Reading a PadR Regulator's Surface Through Single Substitutions in a Three-Helix Binder

The target here is a PadR family transcriptional regulator from Mycoplasmatota, a protein of the kind that binds DNA and controls gene expression. The sequence used may be one domain of it. The binder, a 67-residue minibinder, covers a surface with three kinds of ground. One part is a charged stretch of helix, where R58 and K62 carry positive charge and E61 carries negative charge. Another is a strand-and-loop region with W70, V72 and P77 as its greasy features and K76, R78 and K79 as its basic ones. The third is a more aromatic patch around Y35 and Y54, with polar N51 close by.

Target: MSDLKTIIEQTKTEMRRGLIVLSTLALLKNPHYGYSLVQTLEEKGIPIDGNTLYPLLRRLEKQRLLKSEWEVEVSKPRKYYKITEEGLQVLNELIESWKSSKKSIQTIIGDYENE

Starting binder: SPSFKEIMISRAEAVAEALRNGDLEEASKLLVMVIKRYESSGEDDEEVKDLIDDALDALQFALFENQ

The two are predicted to dock like this:
Amino acid sequence: MSDLKTIIEQTKTEMRRGLIVLSTLALLKNPHYGYSLVQTLEEKGIPIDGNTLYPLLRRLEKQRLLKSEWEVEVSKPRKYYKITEEGLQVLNELIESWKSSKKSIQTIIGDYENE
Amino acid sequence: SPSFKEIMISRAEAVAEALRNGDLEEASKLLVMVIKRYESSGEDDEEVKDLIDDALDALQFALFENQ
């Protein structure tokens, strides 16, 4: 059986997974390289490794929520991403859903935070 | 003579081989050439694009995770 410390971390990771798409789309209102996005998400409290983030970026691009460009004019090839107009529409819907969820969750957990 | 798609697949495999050998400089040079050739072709081939992106993701992981 998993110890409590392991269960806590697994449960936190599951909660953060629901925030990654919203956070990624929001950050990509400005262009980012994939690696710089990993660093930026970690700095903002949403740790994710490249093995998880890079497949997500490619999936969002295939869904037309992101667009990308290969950059080959520098010494090392890179790829950067930016949100599309369709991605902005999805982002706006996700922000409104987040606001509603935050309100709902605050109602449910109510006075626990005052203790 | 081989098709454009067959050439691009073979070149993406050369990048993958360089990565497996740990030759990140060679992998970078090959990948730049592959990307430039693909972009100049005007082709829109999802399989080829995926192979290029697989190689690029692996290269970026190797270059930046080992900093």

The binder met this surface with its second and third helices. From helix 2, L31 and V32 rested on the target's P77, I35 reached W70 and V72, K36 lay along V72, and Y38 and E39 touched W70. Helix 3 did more varied work. D50, D53, D54 and D57 faced the basic residues, I52 and L56 supplied greasy contact, and F64 sat by Y35.

The structures are computer models, and each effect on binding described below is a computed interface score, not a laboratory result. Each design was made from the template, meaning the best design so far, and compared with it.

The first design carried D50T, in helix 3 of the binder. Predicted binding was weaker, and the template stayed as it was. In the template, the D50 side chain formed salt bridges with the target's R58 and K62, while its backbone hydrogen-bonded to R58. T50 kept only a faint touch on R58. Nearby, the binder's K49 lost its salt bridge with the target's E61, and D53 lost its packing against K79. Threonine is polar but uncharged, so the likely cost was the loss of a negative charge facing two positive ones.

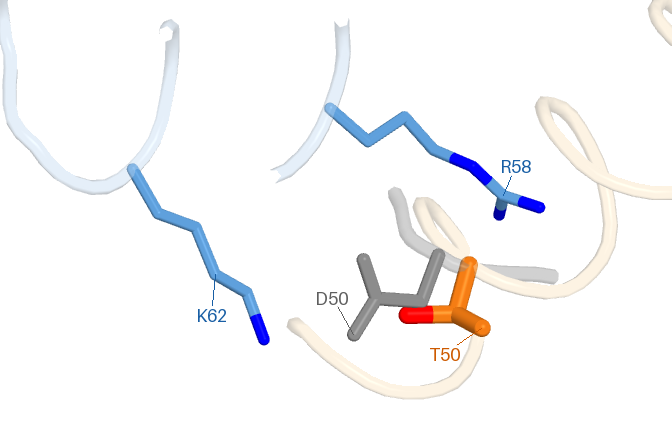
Close-up of D50T, with the old side chain in gray, the new one in orange, and the target's R58 and K62 in blue. Here and below, any dashes link polar atoms that lie close in one sampled model; the text follows the consensus of the predictions, so the two can differ.

Further along helix 3, the next design made the substitution L56K. Predicted binding was much weaker, so L56 was kept. That leucine had rested against the target's P77, R78 and K79. With lysine there, the model no longer settled on a trustworthy placement of the binder, so the new side chain's contacts can't be read. A plausible reason is that lysine put a positive charge beside two basic target residues, where a neutral, greasy side chain had been.

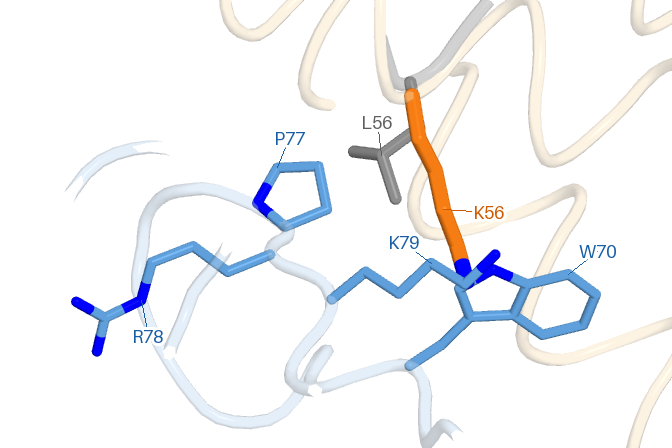
Close-up of L56K, laid onto the earlier design's pose, with the target's W70, P77, R78 and K79.

E65R came next, near the end of the binder. It left predicted binding about the same, and the template was unchanged. E65 had only grazed the target's Y35, and R65 made no lasting contact at all. Even a full reversal of charge mattered little here, probably because the side chain had so little to do with the target in either form.

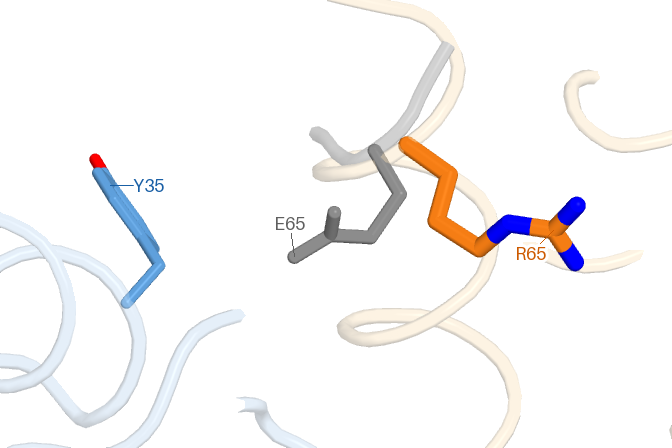
Close-up of E65R, with the target's Y35.

Position 50 was then revisited with D50A. Predicted binding was weaker, and D50 remained in the template. Alanine removed the salt bridges to the target's R58 and K62 and left no steady contact of its own. The binder's D53 picked up a backbone hydrogen bond to R58 but lost its packing against R58 and K79. As with threonine, the missing charge is the simplest explanation, though the changes around D53 may have contributed.

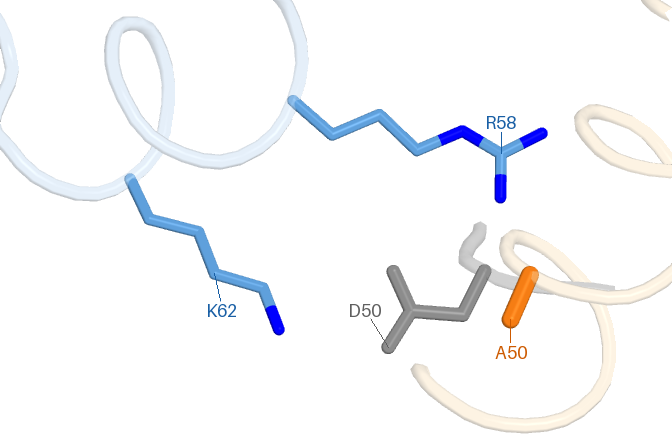
Close-up of D50A, with the target's R58 and K62.

Over on helix 2, the substitution Y38F took away a hydroxyl group and kept the aromatic ring. Predicted binding hardly moved, and the template kept its tyrosine. Both Y38 and F38 lay against the target's W70. The hydroxyl made no recorded contact with the target, so the ring probably supplies most of what this position offers.

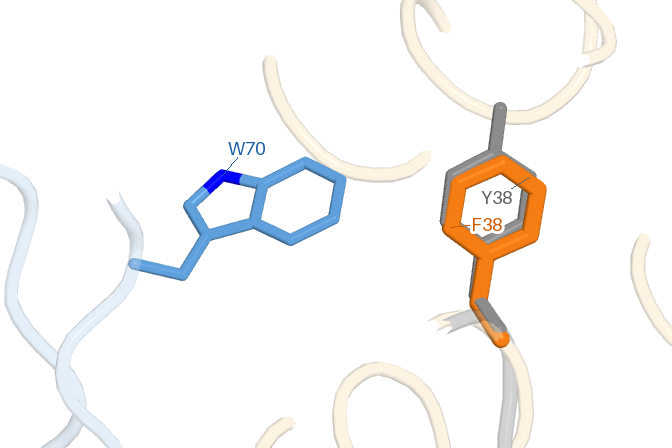
Close-up of Y38F, with the target's W70.

F64L changed a residue near the end of helix 3. It produced no real difference in predicted binding and was not carried forward. F64 had packed against the target's Y35, and its backbone had hydrogen-bonded to the same residue. L64 brushed lightly against Y35 and Y54 instead, without that hydrogen bond. The contacts look thinner, yet the prediction did not register a loss, and they don't explain why.

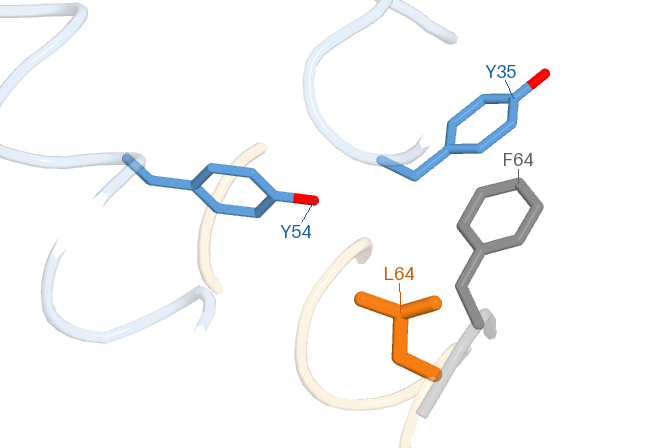
Close-up of F64L, with the target's Y35 and Y54.

The same position was given a polar side chain in F64Q. Again predicted binding was about level with the template, which kept F64. Q64 made only light contact with the target's Y35 and Y54, and the backbone hydrogen bond from the binder's D50 to R58 disappeared as well. Taken with leucine, this suggests that the phenylalanine was not contributing much in this template, despite its fuller contact.

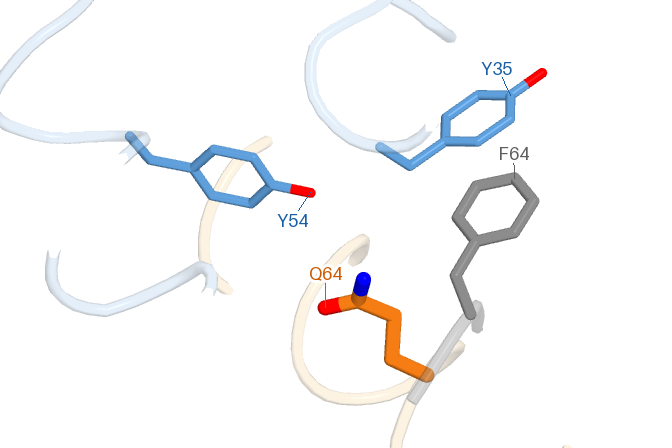
Close-up of F64Q, with the target's Y35 and Y54.

D53E lengthened an acidic side chain in the middle of helix 3 without changing its charge. Predicted binding was weaker, so D53 stayed. The residue's own contacts read the same before and after: packing against the target's R58, W70 and K79, a hydrogen bond to W70, a salt bridge with K79, and an unfavorable closeness to the like-charged E61. The one recorded loss was elsewhere, in the backbone hydrogen bond from D50 to R58. Glutamate's extra length may fit less well in this crowded spot, but the contacts don't show it directly.

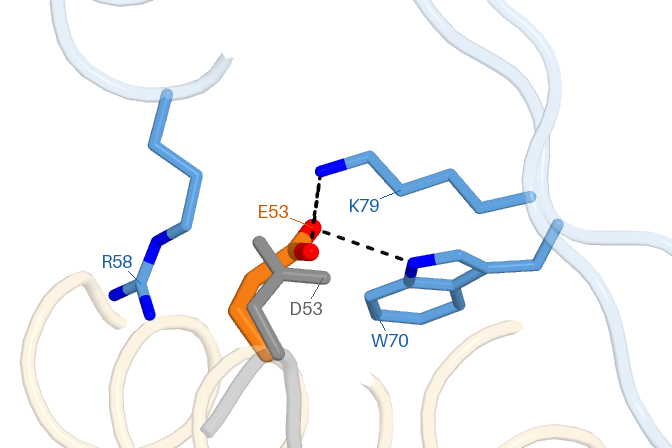
Close-up of D53E, with the target's R58, W70 and K79.

Next to it in sequence, I52K replaced a greasy side chain with a charged one. Predicted binding was much weaker, and I52 was retained. The isoleucine had packed against the target's W70. With lysine, the model again gave no reliable arrangement of the two proteins, so there are no new contacts to interpret. The probable problem is that lysine's charge is a poor substitute for a greasy surface against a tryptophan.

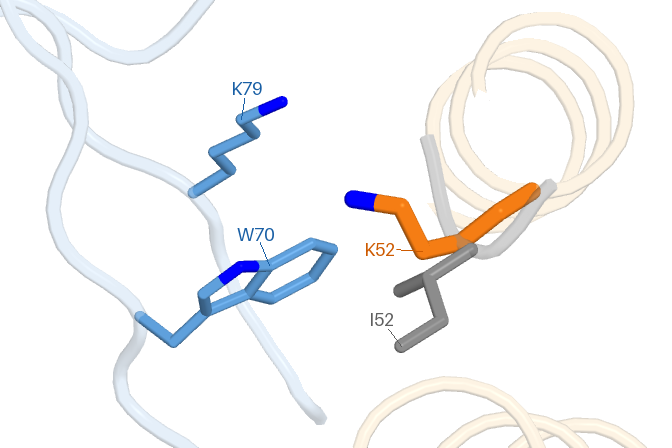
Close-up of I52K, with the target's W70 and K79.

In F61I, a flat aromatic side chain on helix 3 gave way to a smaller, branched one. Predicted binding was stronger, and the design became the new template. F61 had made only slight contact with the target's N51 and Y54. I61 packed properly against both and also reached G50. The smaller side chain may simply fit this part of the surface more closely. Every design from here on carried I61.

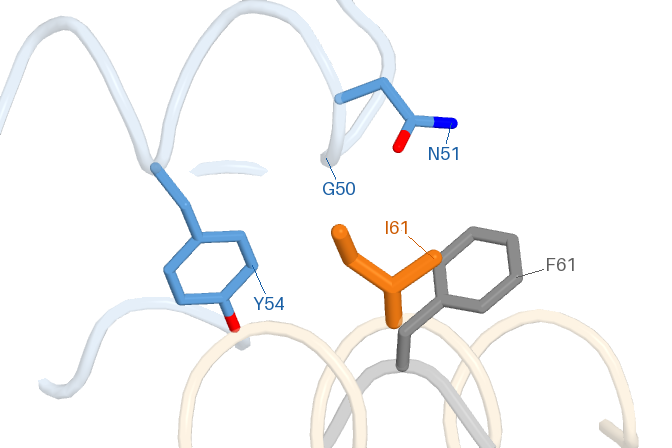
Close-up of F61I, with the target's G50, N51 and Y54.

K36R, on helix 2, exchanged one positively charged side chain for another. Predicted binding stayed about the same, and K36 was kept. Lysine had lain along the target's V72. Arginine did the same and added a side-chain hydrogen bond to V72's backbone, while the binder's L63 lost its contact with K76. The gain and the loss may have roughly offset each other.

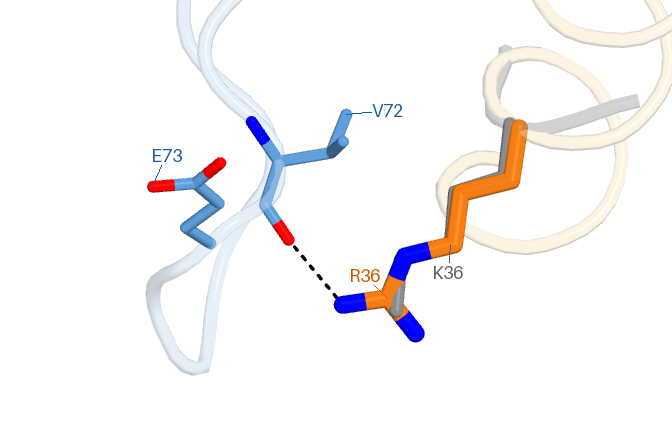
Close-up of K36R, with the target's V72 and E73.

With Q60L, a polar residue of helix 3 became a greasy one. The result was weaker predicted binding, and Q60 stayed in the template. Its side chain had hydrogen-bonded to the backbone of the target's P77 while also packing against Y54. L60 kept the packing but could not make the hydrogen bond. The binder's D53 also lost contact with K79, and L56 with R78. The lost hydrogen bond is a likely part of the cost, though not necessarily all of it.

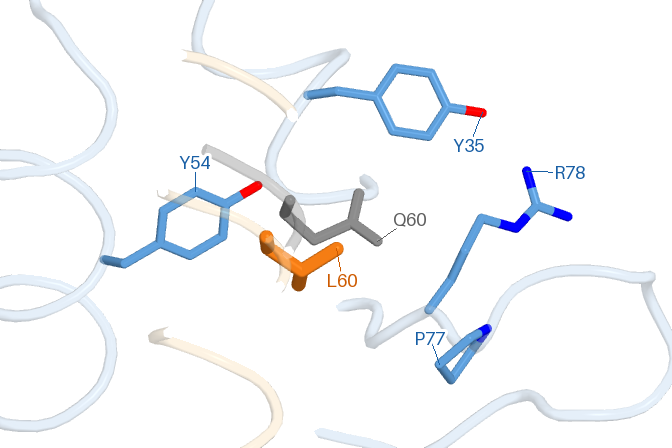
Close-up of Q60L, with the target's Y35, Y54, P77 and R78.

E39Q removed a negative charge from helix 2 while barely changing the side chain's size. Predicted binding was essentially unchanged, and the template kept E39. Glutamate and glutamine both rested against the target's W70. Since the glutamate had no salt bridge with the target, its charge was probably not earning much.

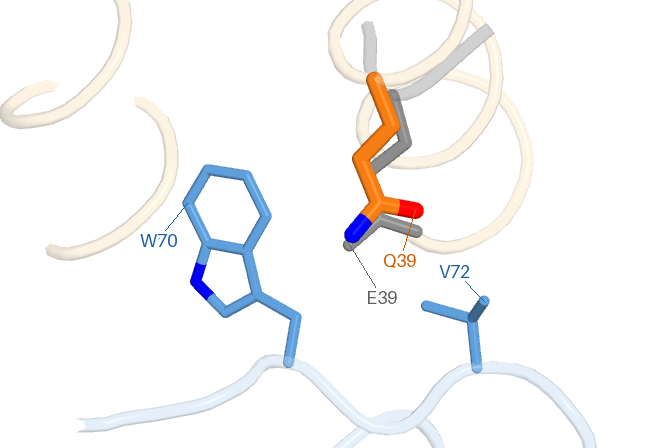
Close-up of E39Q, with the target's W70 and V72.

D53E was then tried again, this time in the template carrying I61. Predicted binding was weaker here too, and D53 was kept. E53 held the same set of contacts as the aspartate, including the salt bridge with the target's K79 and the hydrogen bond to W70, and no contact was lost elsewhere. The listed contacts therefore do not explain the drop. The repeat does show that the preference for aspartate did not depend on having phenylalanine at position 61.

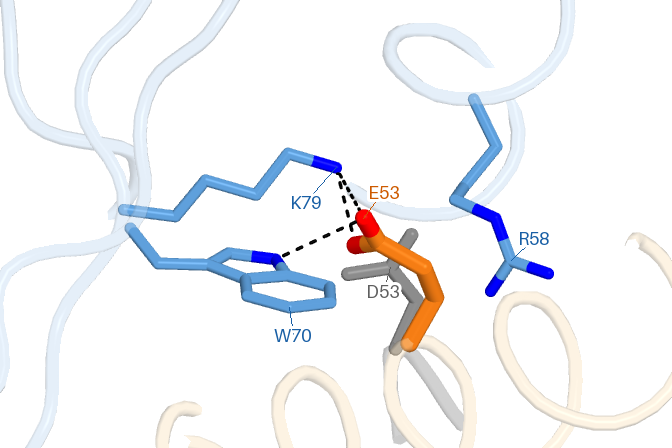
Close-up of D53E in the template carrying I61, with the target's R58, W70 and K79.

L31I swapped one greasy side chain for another of the same size at the start of the helix 2 contact. Predicted binding was about the same, and L31 remained. Both residues packed against the target's P77. Several helix 3 contacts thinned out, with L56 losing K79, L59 losing P77 and L63 losing K76, yet the prediction barely responded. Keeping a greasy side chain on P77 may be what counts at this position.

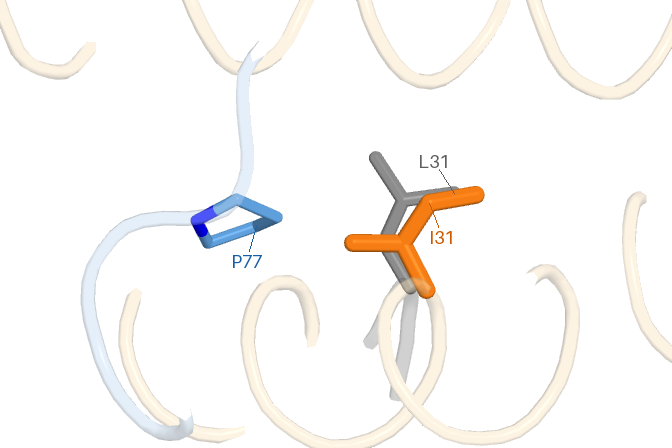
Close-up of L31I, with the target's P77.

Position 64 came up once more with F64M, now beside I61. Predicted binding was stronger, and this design became the template. In the I61 template, F64 had packed against the target's Y35 and V38. M64 held on to both and added Y54. Methionine is long, flexible and greasy, which may let it cover more of this patch than the rigid ring did.

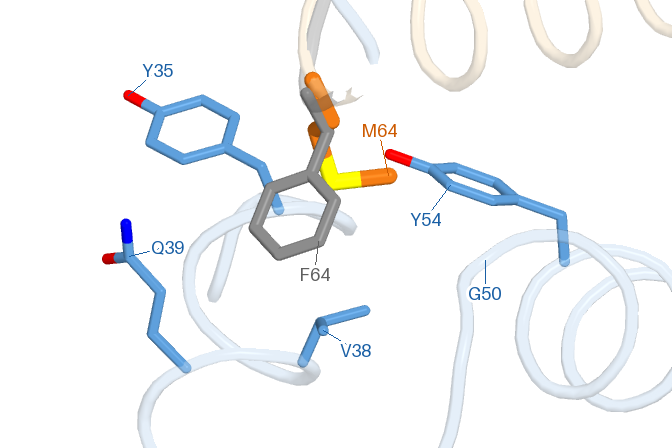
Close-up of F64M, with the target's Y35, V38, Q39, G50 and Y54.

D50E kept the negative charge at position 50 on a longer side chain. Predicted binding was about the same, and the template kept D50. E50 made the same salt bridges with the target's R58 and K62 as the aspartate had. Set beside the weaker threonine and alanine designs, this fits the idea that position 50 needs an acid, with its exact length less important.

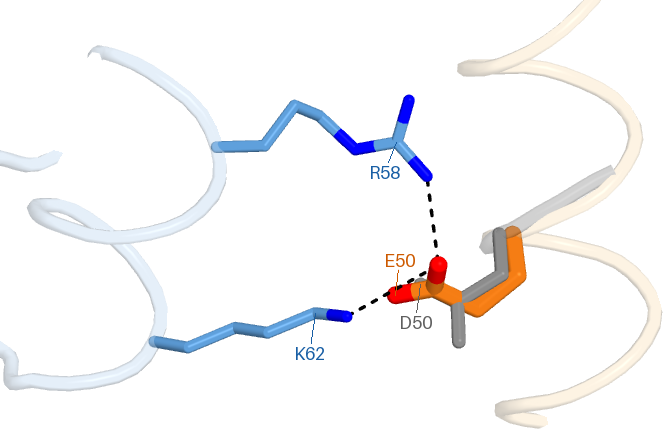
Close-up of D50E, with the target's R58 and K62.

The best design overall was therefore the starting binder with two substitutions, F61I and F64M. Its predicted binding was much stronger than the starting design's, and the model placed it on the target with confidence.

Final binder: SPSFKEIMISRAEAVAEALRNGDLEEASKLLVMVIKRYESSGEDDEEVKDLIDDALDALQIALMENQ

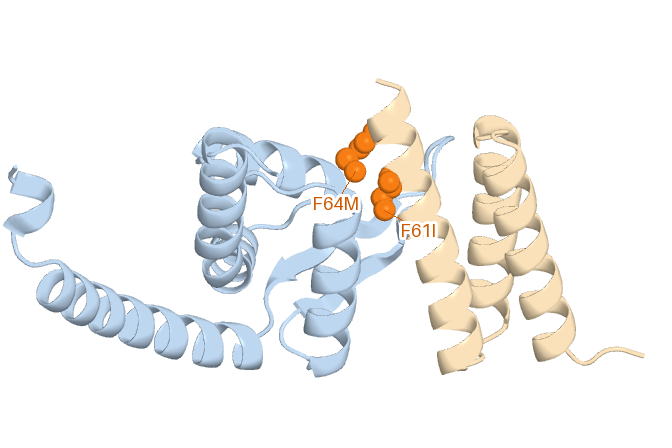
The whole final complex, with the target in pale blue, the binder in pale orange, and the side chains that differ from the start as orange spheres.

What this target wants from a binder, according to these predictions, is a helix that matches its charged and greasy areas separately. Facing the target's R58 and K62, position 50 favors an acid: aspartate and glutamate scored alike, while threonine and alanine were weaker. Position 53, among R58, W70 and K79, is stricter. It favors aspartate, and glutamate was weaker in both templates even though its charge and contacts were the same.

Around W70, P77 and the neighboring basic residues, the predictions favor greasy side chains at positions 52 and 56. Lysine was severely unfavorable at both, so a positive charge is the thing to avoid there. Position 60 favors glutamine, which can hydrogen-bond to P77's backbone, over leucine. On helix 2, the swaps tried at positions 31, 36, 38 and 39 were close to neutral, each keeping its contact with P77, V72 or W70. These positions appear to tolerate similar side chains.

The patch formed by Y35, V38, G50, N51 and Y54 favors side chains that settle closely onto it. Isoleucine at position 61 was preferred to phenylalanine, and methionine at position 64 was preferred to phenylalanine once I61 was in place. Leucine and glutamine at position 64 were tried only before that change, so how they compare with methionine remains open. Position 65, at the edge, seems to matter little.